# Side-chain changes in a minibinder against a Planctomycetota protein

The target was a carboxypeptidase regulatory-like domain-containing protein from Planctomycetota.

Target sequence: MPLPLLFLTAVLGFVGCGGADRPPLGYVTGTVTMEGEPVDNLILFFKPDVGRAATAITDKKGYYRLEYTKGVAGTKLGDTTVLLEWPLGYTAPFAIPARYAGTTSQLKLEVVKGNNTFDIDLEPETEAEKKKAKSTIPLE

Starting binder: HEEEIVKELEKLIEYLIKNFDFSDNFKRWLKRELRIIRKMKNPEVKREKYEKLLWRVDMMIPDDDDDQ

Modelled complex:
Amino acid sequence: MPLPLLFLTAVLGFVGCGGADRPPLGYVTGTVTMEGEPVDNLILFFKPDVGRAATAITDKKGYYRLEYTKGVAGTKLGDTTVLLEWPLGYTAPFAIPARYAGTTSQLKLEVVKGNNTFDIDLEPETEAEKKKAKSTIPLE
Amino acid sequence: HEEEIVKELEKLIEYLIKNFDFSDNFKRWLKRELRIIRKMKNPEVKREKYEKLLWRVDMMIPDDDDDQ
């Protein structure tokens, strides 16, 4: 996918501007389940429309807490897209449907000031989604 | 040529890890991902994985409006 080239340029282009040290953040915790079962070792990214993402990794109880930077919890306030993925080389218990993954994620939340609890109960990949993912060759 | 692209992606990712402030959980995840990708033998697959990894790193990098 040629989009990585555009992202590389964006990274190099943001050096040197002044501004606030950190945007206002909302604290986010919650659990991830699949068909009622806790999901262990799942990576979450909370990507706002503008600004840096925050991330978390679930534990054996499916619990997660977002981290923004070293020692700083939370994520930017406002509309946020949640992206899920498995660590590379992990034997995943299920395939993450495209509606939760990467640039095709449709999992949207709003983060408000203070504490946010987002419990995410995942639904399995449908047969239609399996066919669409297969026939839609990634441009990457 | 794929092997050259892979080397440049490795350098860029390592540069970003060194020069930006990432959370501890993200750094642990990145280091694990890098270790696995480095062991891959197929340069086309290796490039694909590094490009995907770079995309994740890029979204974790400060925006002018957010940090400056």
């Amino acid at each position: 996918m040629p989009l990585p080239l555009l992202f590389l340029t964006a990274v190099l282009g943001f050096v040197g501007c002044g501004g606030a040290d950190r945007p206002p953040l909302g604290y986010v915790t919650g659990t991830v389940t699949m068909e009622g079962e806790p999901v262990d070792n799942l990576i979450l990214f909370f990507k706002p429309d503008v600004g840096r993402a925050a991330t978390a990794i679930t534990d054996k109880k499916g619990y997660y807490r977002l981290e923004y930077t070293k020692g700083v919890a939370g994520t930017k306030l406002g509309d946020t897209t949640v992206l899920l993925e498995w660590p590379l080389g992990y034997t995943a218990p299920f395939a993450i449907p495209a509606r939760y993954a990467g640039t095709t994620s449709q999992l949207k939340l709003e983060v408000v000031k203070g504490n946010n609890t987002f419990d995410i109960d995942l639904e399995p990949e449908t047969e239609a989604e399996k066919k669409k993912a297969k026939s839609t060759i990634p441009l990457e | 040529h794929e092997e050259e692209i892979v080397k440049e992606l490795e350098k860029l990712i390592e540069y970003l890890i060194k020069n930006f402030d990432f959370s501890d959980n993200f750094k642990r995840w990145l280091k694990r991902e890098l270790r696995i990708i480095r062991k891959m033998k197929n340069p086309e697959v290796k490039r694909e994985k590094y490009e995907k990894l770079l995309w994740r790193v890029d979204m974790m990098i400060p925006d002018d409006d957010d940090d400056q």

All structures and shifts in binding described here were computational predictions rather than measurements.

## 1. M59L

The first change, M59L, replaced a methionine in the binder's third helix that lay against target F45, K47, A53 and L83. Predicted binding was essentially unchanged, and the starting design remained the baseline. Leucine lost side-chain contact with A53 and L83 but kept F45, K47 and the backbone hydrogen bond to A53, which apparently sufficed.

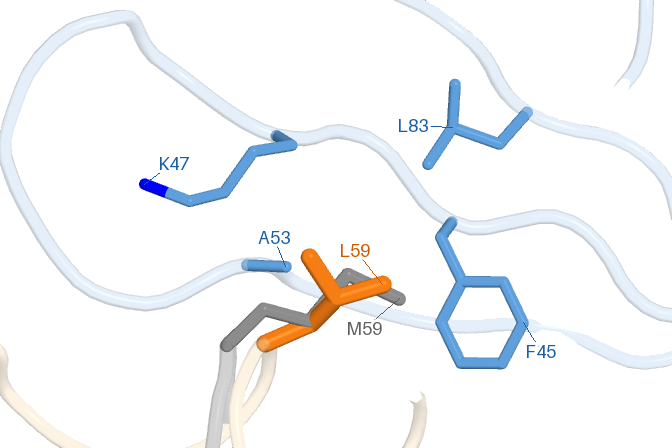
M59L beside target F45, K47, A53 and L83, with the old side chain gray, the new one orange and target residues blue. The close-ups each come from a single predicted structure, whose polar contacts are dashed; the discussion ignores those that don't recur across predictions.

## 2. S23H and W55I

S23H altered a binder loop residue resting on target E67 and T69, while W55I removed a third-helix tryptophan touching target L83 and T103. The design ranked worse and was discarded. It could not be placed reliably on the target, so crowding by histidine and loss of the broad indole surface both remained possible causes.

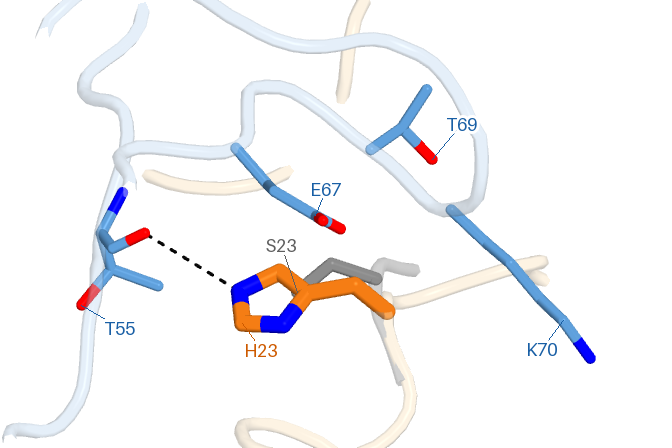
S23H near target T55, E67, T69 and K70.

## 3. D63S

D63S neutralized an aspartate in the binder's tail that only grazed target F14, V50 and G51. The design ranked level with the baseline and was not adopted. Serine found no lasting partner, suggesting that the original charge had contributed little.

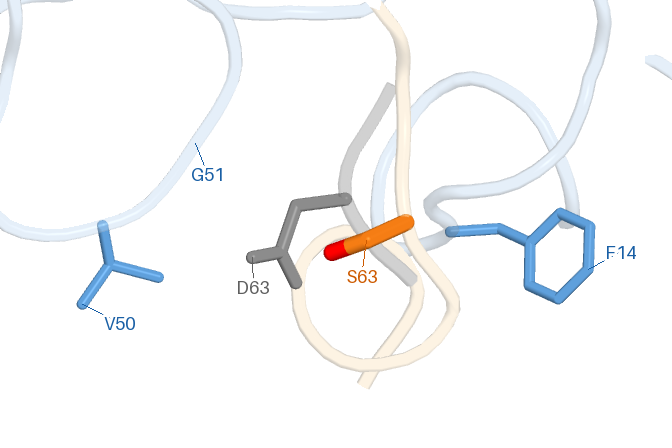
D63S near target F14, V50 and G51.

## 4. P62W

The tail residue P62, which leaned on target R52, was enlarged by P62W. Predicted binding stayed about the same, and proline was kept. Although tryptophan can stack against arginine, this one hardly reached R52, so its extra surface seemed to go unused.

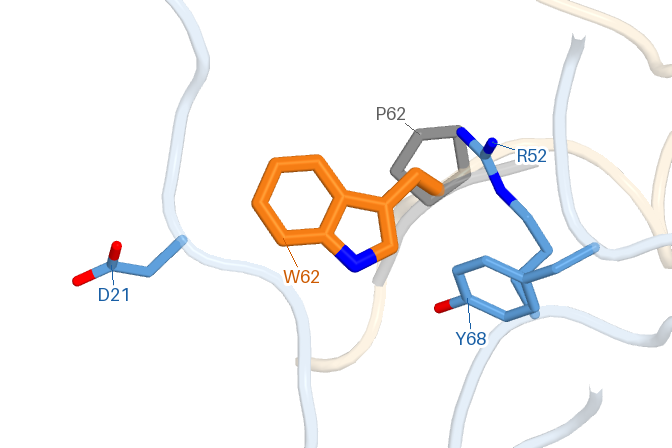
P62W near target D21, R52 and Y68.

## 5. D67Q

D67Q exchanged an acid for an amide near the binder's C-terminus, where the aspartate brushed target A20, D21, P23, R52 and Y68. No appreciable shift in affinity was predicted, and the baseline stood. Glutamine made no persistent contact, as might be expected in a loosely held tail.

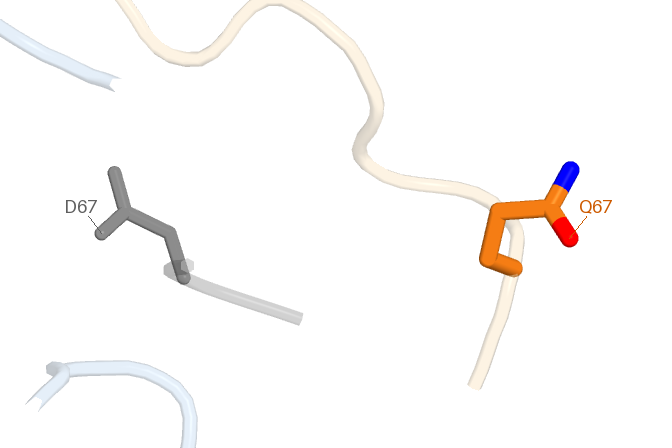
D67Q, with the old binder superimposed on the new pose and no target residue near enough to draw.

## 6. S23T and D24S

S23T added a methyl group to the binder serine beside target E67 and T69, and D24S removed the second-helix aspartate that formed a salt bridge with target K70. The pair underperformed in silico and was dropped. No reliable binding pose emerged. Loss of the charge pair was a plausible cause, although this design could not separate it from the effect of threonine.

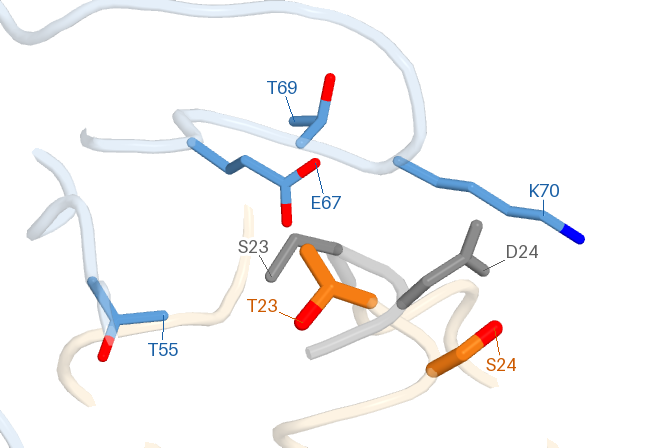
S23T and D24S near target T55, E67, T69 and K70.

## 7. M59L and M60A

M59L, at the site touching target F45, K47, A53 and L83, was combined with M60A, which shortened a binder methionine lying across target F45, A53, A54 and T55. Predicted binding was improved, and this design became the baseline.

Leucine behaved as before, while alanine retained only the backbone hydrogen bond to target R52. Binder D21 gained a salt bridge with R52 and contacts with target T69 and K70. Because M59L alone had been neutral, the benefit probably came from M60A or the combination, perhaps because a small side chain let the neighboring loop settle against the target.

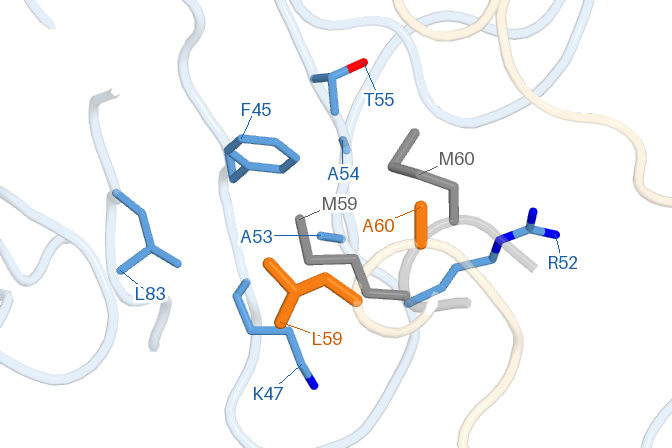
M59L and M60A among target F45, K47, R52, A53, A54, T55 and L83.

## 8. I61L

Just beyond the binder's third helix, I61L replaced an isoleucine that made only glancing contact with target R52. The change was expected to enhance affinity and was carried forward. Leucine touched R52 just as lightly, and no new contact explained the gain.

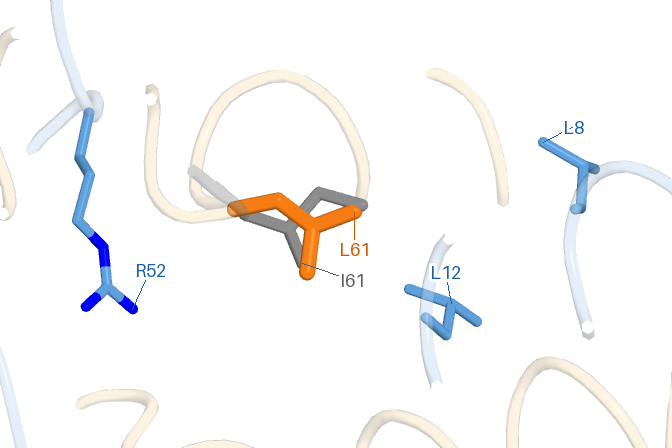
I61L near target L8, L12 and R52.

## 9. D64P and D67P

D64P and D67P placed prolines in the binder's tail, where D64 had no regular partner and D67 skimmed target D21. Together they were predicted to stabilize the complex, and both entered the baseline. P64 rested against target F14, whereas P67 made no consistent contact. The added nonpolar contact, a stiffer backbone or reduced negative charge could each have helped.

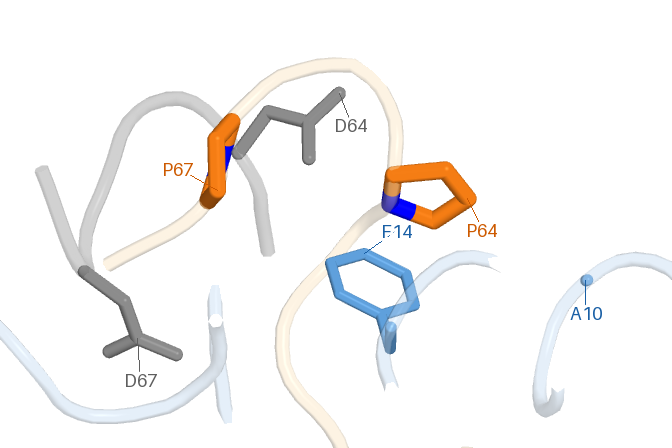
D64P and D67P with target A10 and F14, the old binder superimposed on the new pose.

## 10. D24S

D24S was next made alone, again removing the binder carboxylate paired with target K70. Predicted binding was reduced, so aspartate was retained. The short, neutral serine scarcely reached target E67 and K70. This supported a real role for the salt bridge, whose loss may also have hurt design 6.

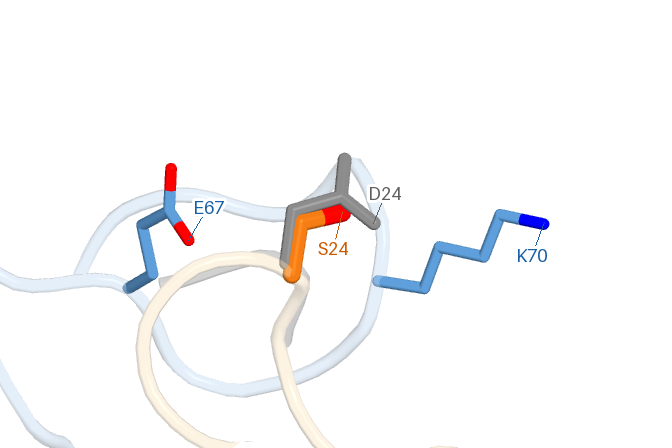
D24S beside target E67 and K70.

## 11. R56L

R56L replaced a third-helix arginine of the binder that contacted target F45 and formed a salt bridge with target E85. The design outperformed the baseline in silico and succeeded it. Leucine still touched both residues, while binder K52 took over the salt bridge and binder F26 gained contact with target I43. A nonpolar side chain probably suited the ring of F45 better, with the lysine supplying the charge.

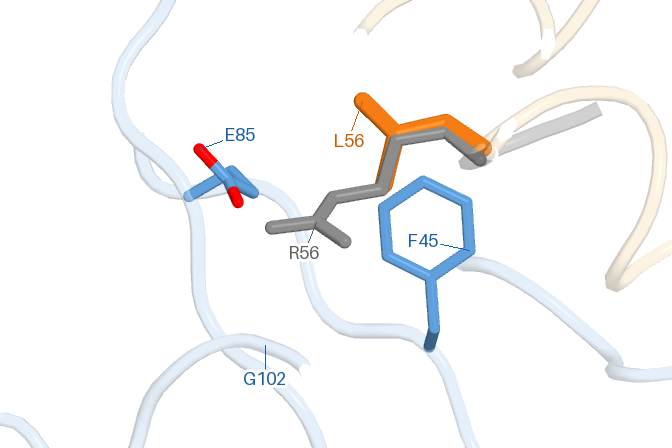
R56L near target F45, E85 and G102.

## 12. F26L

In the binder's second helix, F26L removed an aromatic ring spanning target strand residues I43, F45 and T55. This was expected to reduce affinity, and the baseline was kept. Leucine reached F45 and T55 but not I43, suggesting that the patch needed the breadth of phenylalanine. New contacts from binder N25 to target T55 and I57 evidently did not compensate.

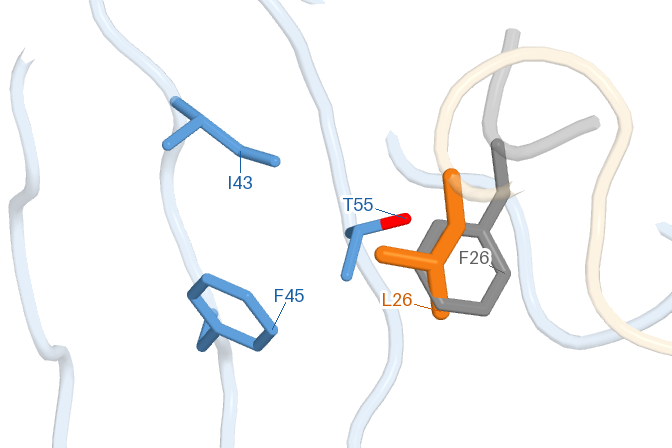
F26L against target I43, F45 and T55.

## 13. L61A and P62F

L61A truncated a binder leucine that by now lay against target V11, and P62F replaced the proline on target R52. The design ranked far worse and was set aside. Alanine lost V11, and binder L59 lost target F45, although F62 formed a backbone hydrogen bond with R52. Since tryptophan had been tolerated at position 62 in the starting design, L61A was the likelier cause, but it was not tested alone.

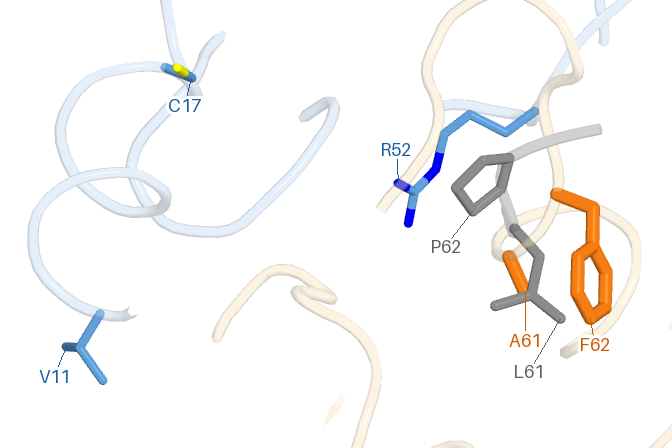
L61A and P62F near target V11, C17 and R52.

## 14. E33R

E33R reversed the charge of a second-helix binder residue that touched target P87 and L88 and hydrogen-bonded to the L88 backbone. The change was predicted to destabilize the complex severely and was not kept.

Arginine gained a salt bridge with target E85 and a hydrogen bond to the target W86 backbone. However, the bonds from binder positions 32 and 33 to L88 disappeared, as did the backbone bond from binder N25 to target E67. The original network was apparently worth more than another charge near E85, which binder K52 already served.

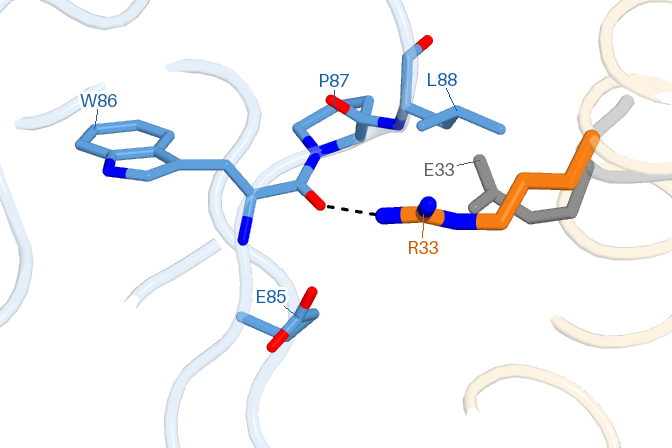
E33R beside target E85, W86, P87 and L88.

## 15. N25F and A60W

N25F replaced a second-helix asparagine hydrogen-bonded to target T55 and E67, and A60W enlarged the binder alanine whose backbone bonded to target R52. Predicted binding was sharply reduced, leaving the baseline in place.

F25 spread over target I43, T55, A56 and I57 but lost the hydrogen bonds. W60 reached target R52, Y68 and T69, while binder S23 lost T55 and T69. Either the missing polar network or renewed bulk at position 60 could have outweighed the added packing.

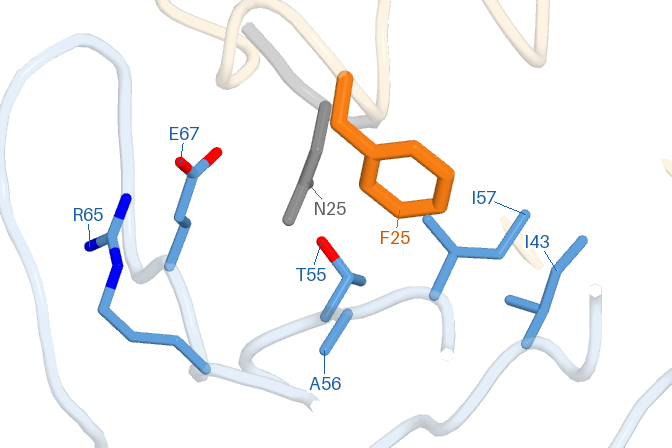
N25F near target I43, T55, A56, I57, R65 and E67.

## 16. D63G and D66E

In the binder's tail, D63G removed a side chain with no stable partner, and D66E lengthened one that touched target V50. The design ranked better and became the baseline.

E66 lay against target P23, G51 and R52, hydrogen-bonding to Y68 and the R52 backbone, while G63 only brushed G51 and R52. Binder D65 gained a salt bridge with target K76, although binder D21 lost its own with R52. Glutamate's reach and glycine's flexibility may have jointly seated the tail.

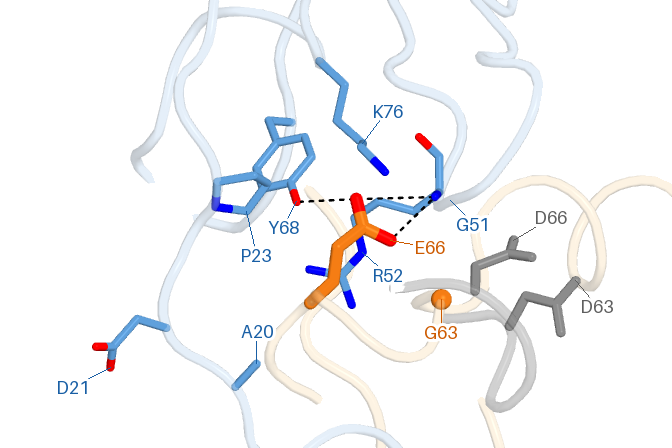
D63G and D66E near target A20, D21, P23, G51, R52, Y68 and K76, the old binder superimposed on the new pose.

## 17. N25T and K49A

N25T altered the binder asparagine bonded to target T55 and E67, and K49A shortened a third-helix lysine resting on target L88. Predicted binding was unchanged, and neither change was adopted. Threonine lost T55 but kept hydrogen bonds to E67 and touched target I57, while alanine gave up L88. Both lost contacts seemed dispensable, unless the two changes offset each other.

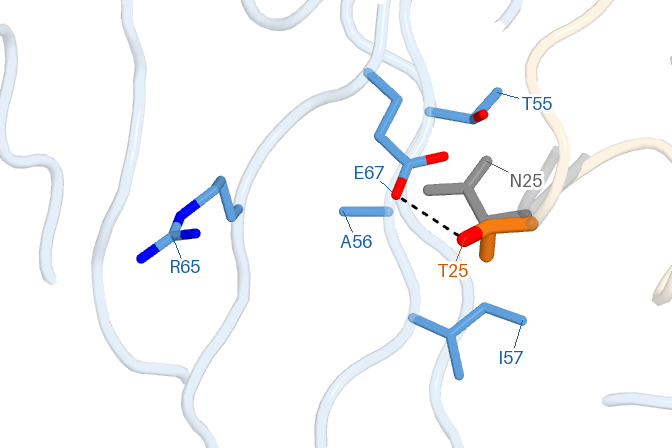
N25T near target T55, A56, I57, R65 and E67.

## The final design and the target's preferences

Design 16 was the best overall and ranked far better than the start, with a confidently predicted interface. It carried R56L, M59L, M60A, I61L, D63G, D64P, D66E and D67P.

Final binder: HEEEIVKELEKLIEYLIKNFDFSDNFKRWLKRELRIIRKMKNPEVKREKYEKLLWLVDLALPGPDEPQ

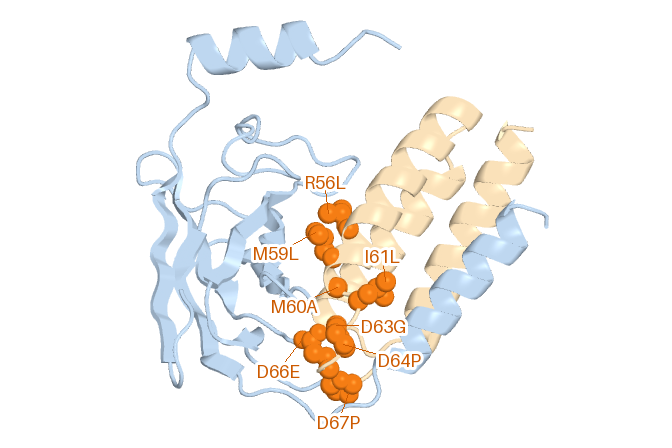
The final complex, with the target pale blue, the binder pale orange and side chains differing from the start as orange spheres.

The predictions favored nonpolar coverage of the target's strands around I43 and F45, with an aromatic ring at binder position 26, leucine at 56, leucine or methionine at 59, and a small residue at 60. Binder W29 and W55 flanked this core, although neither was changed alone.

Around it, the models favored an acid at binder position 24 for target K70, a hydrogen-bonding side chain at 25 for target E67, and glutamate at 33 against the loop bearing target L88. In the tail, they preferred leucine at 61 and the paired changes that brought P64 to target F14 and E66 to target R52 and Y68.

The changes to avoid were shrinking binder F26, neutralizing D24 and reversing the charge at 33, along with the pairs that put aromatics at 25 and 60 or truncated 61 while enlarging 62. Extra contacts did not reliably improve predicted binding when they displaced existing ones.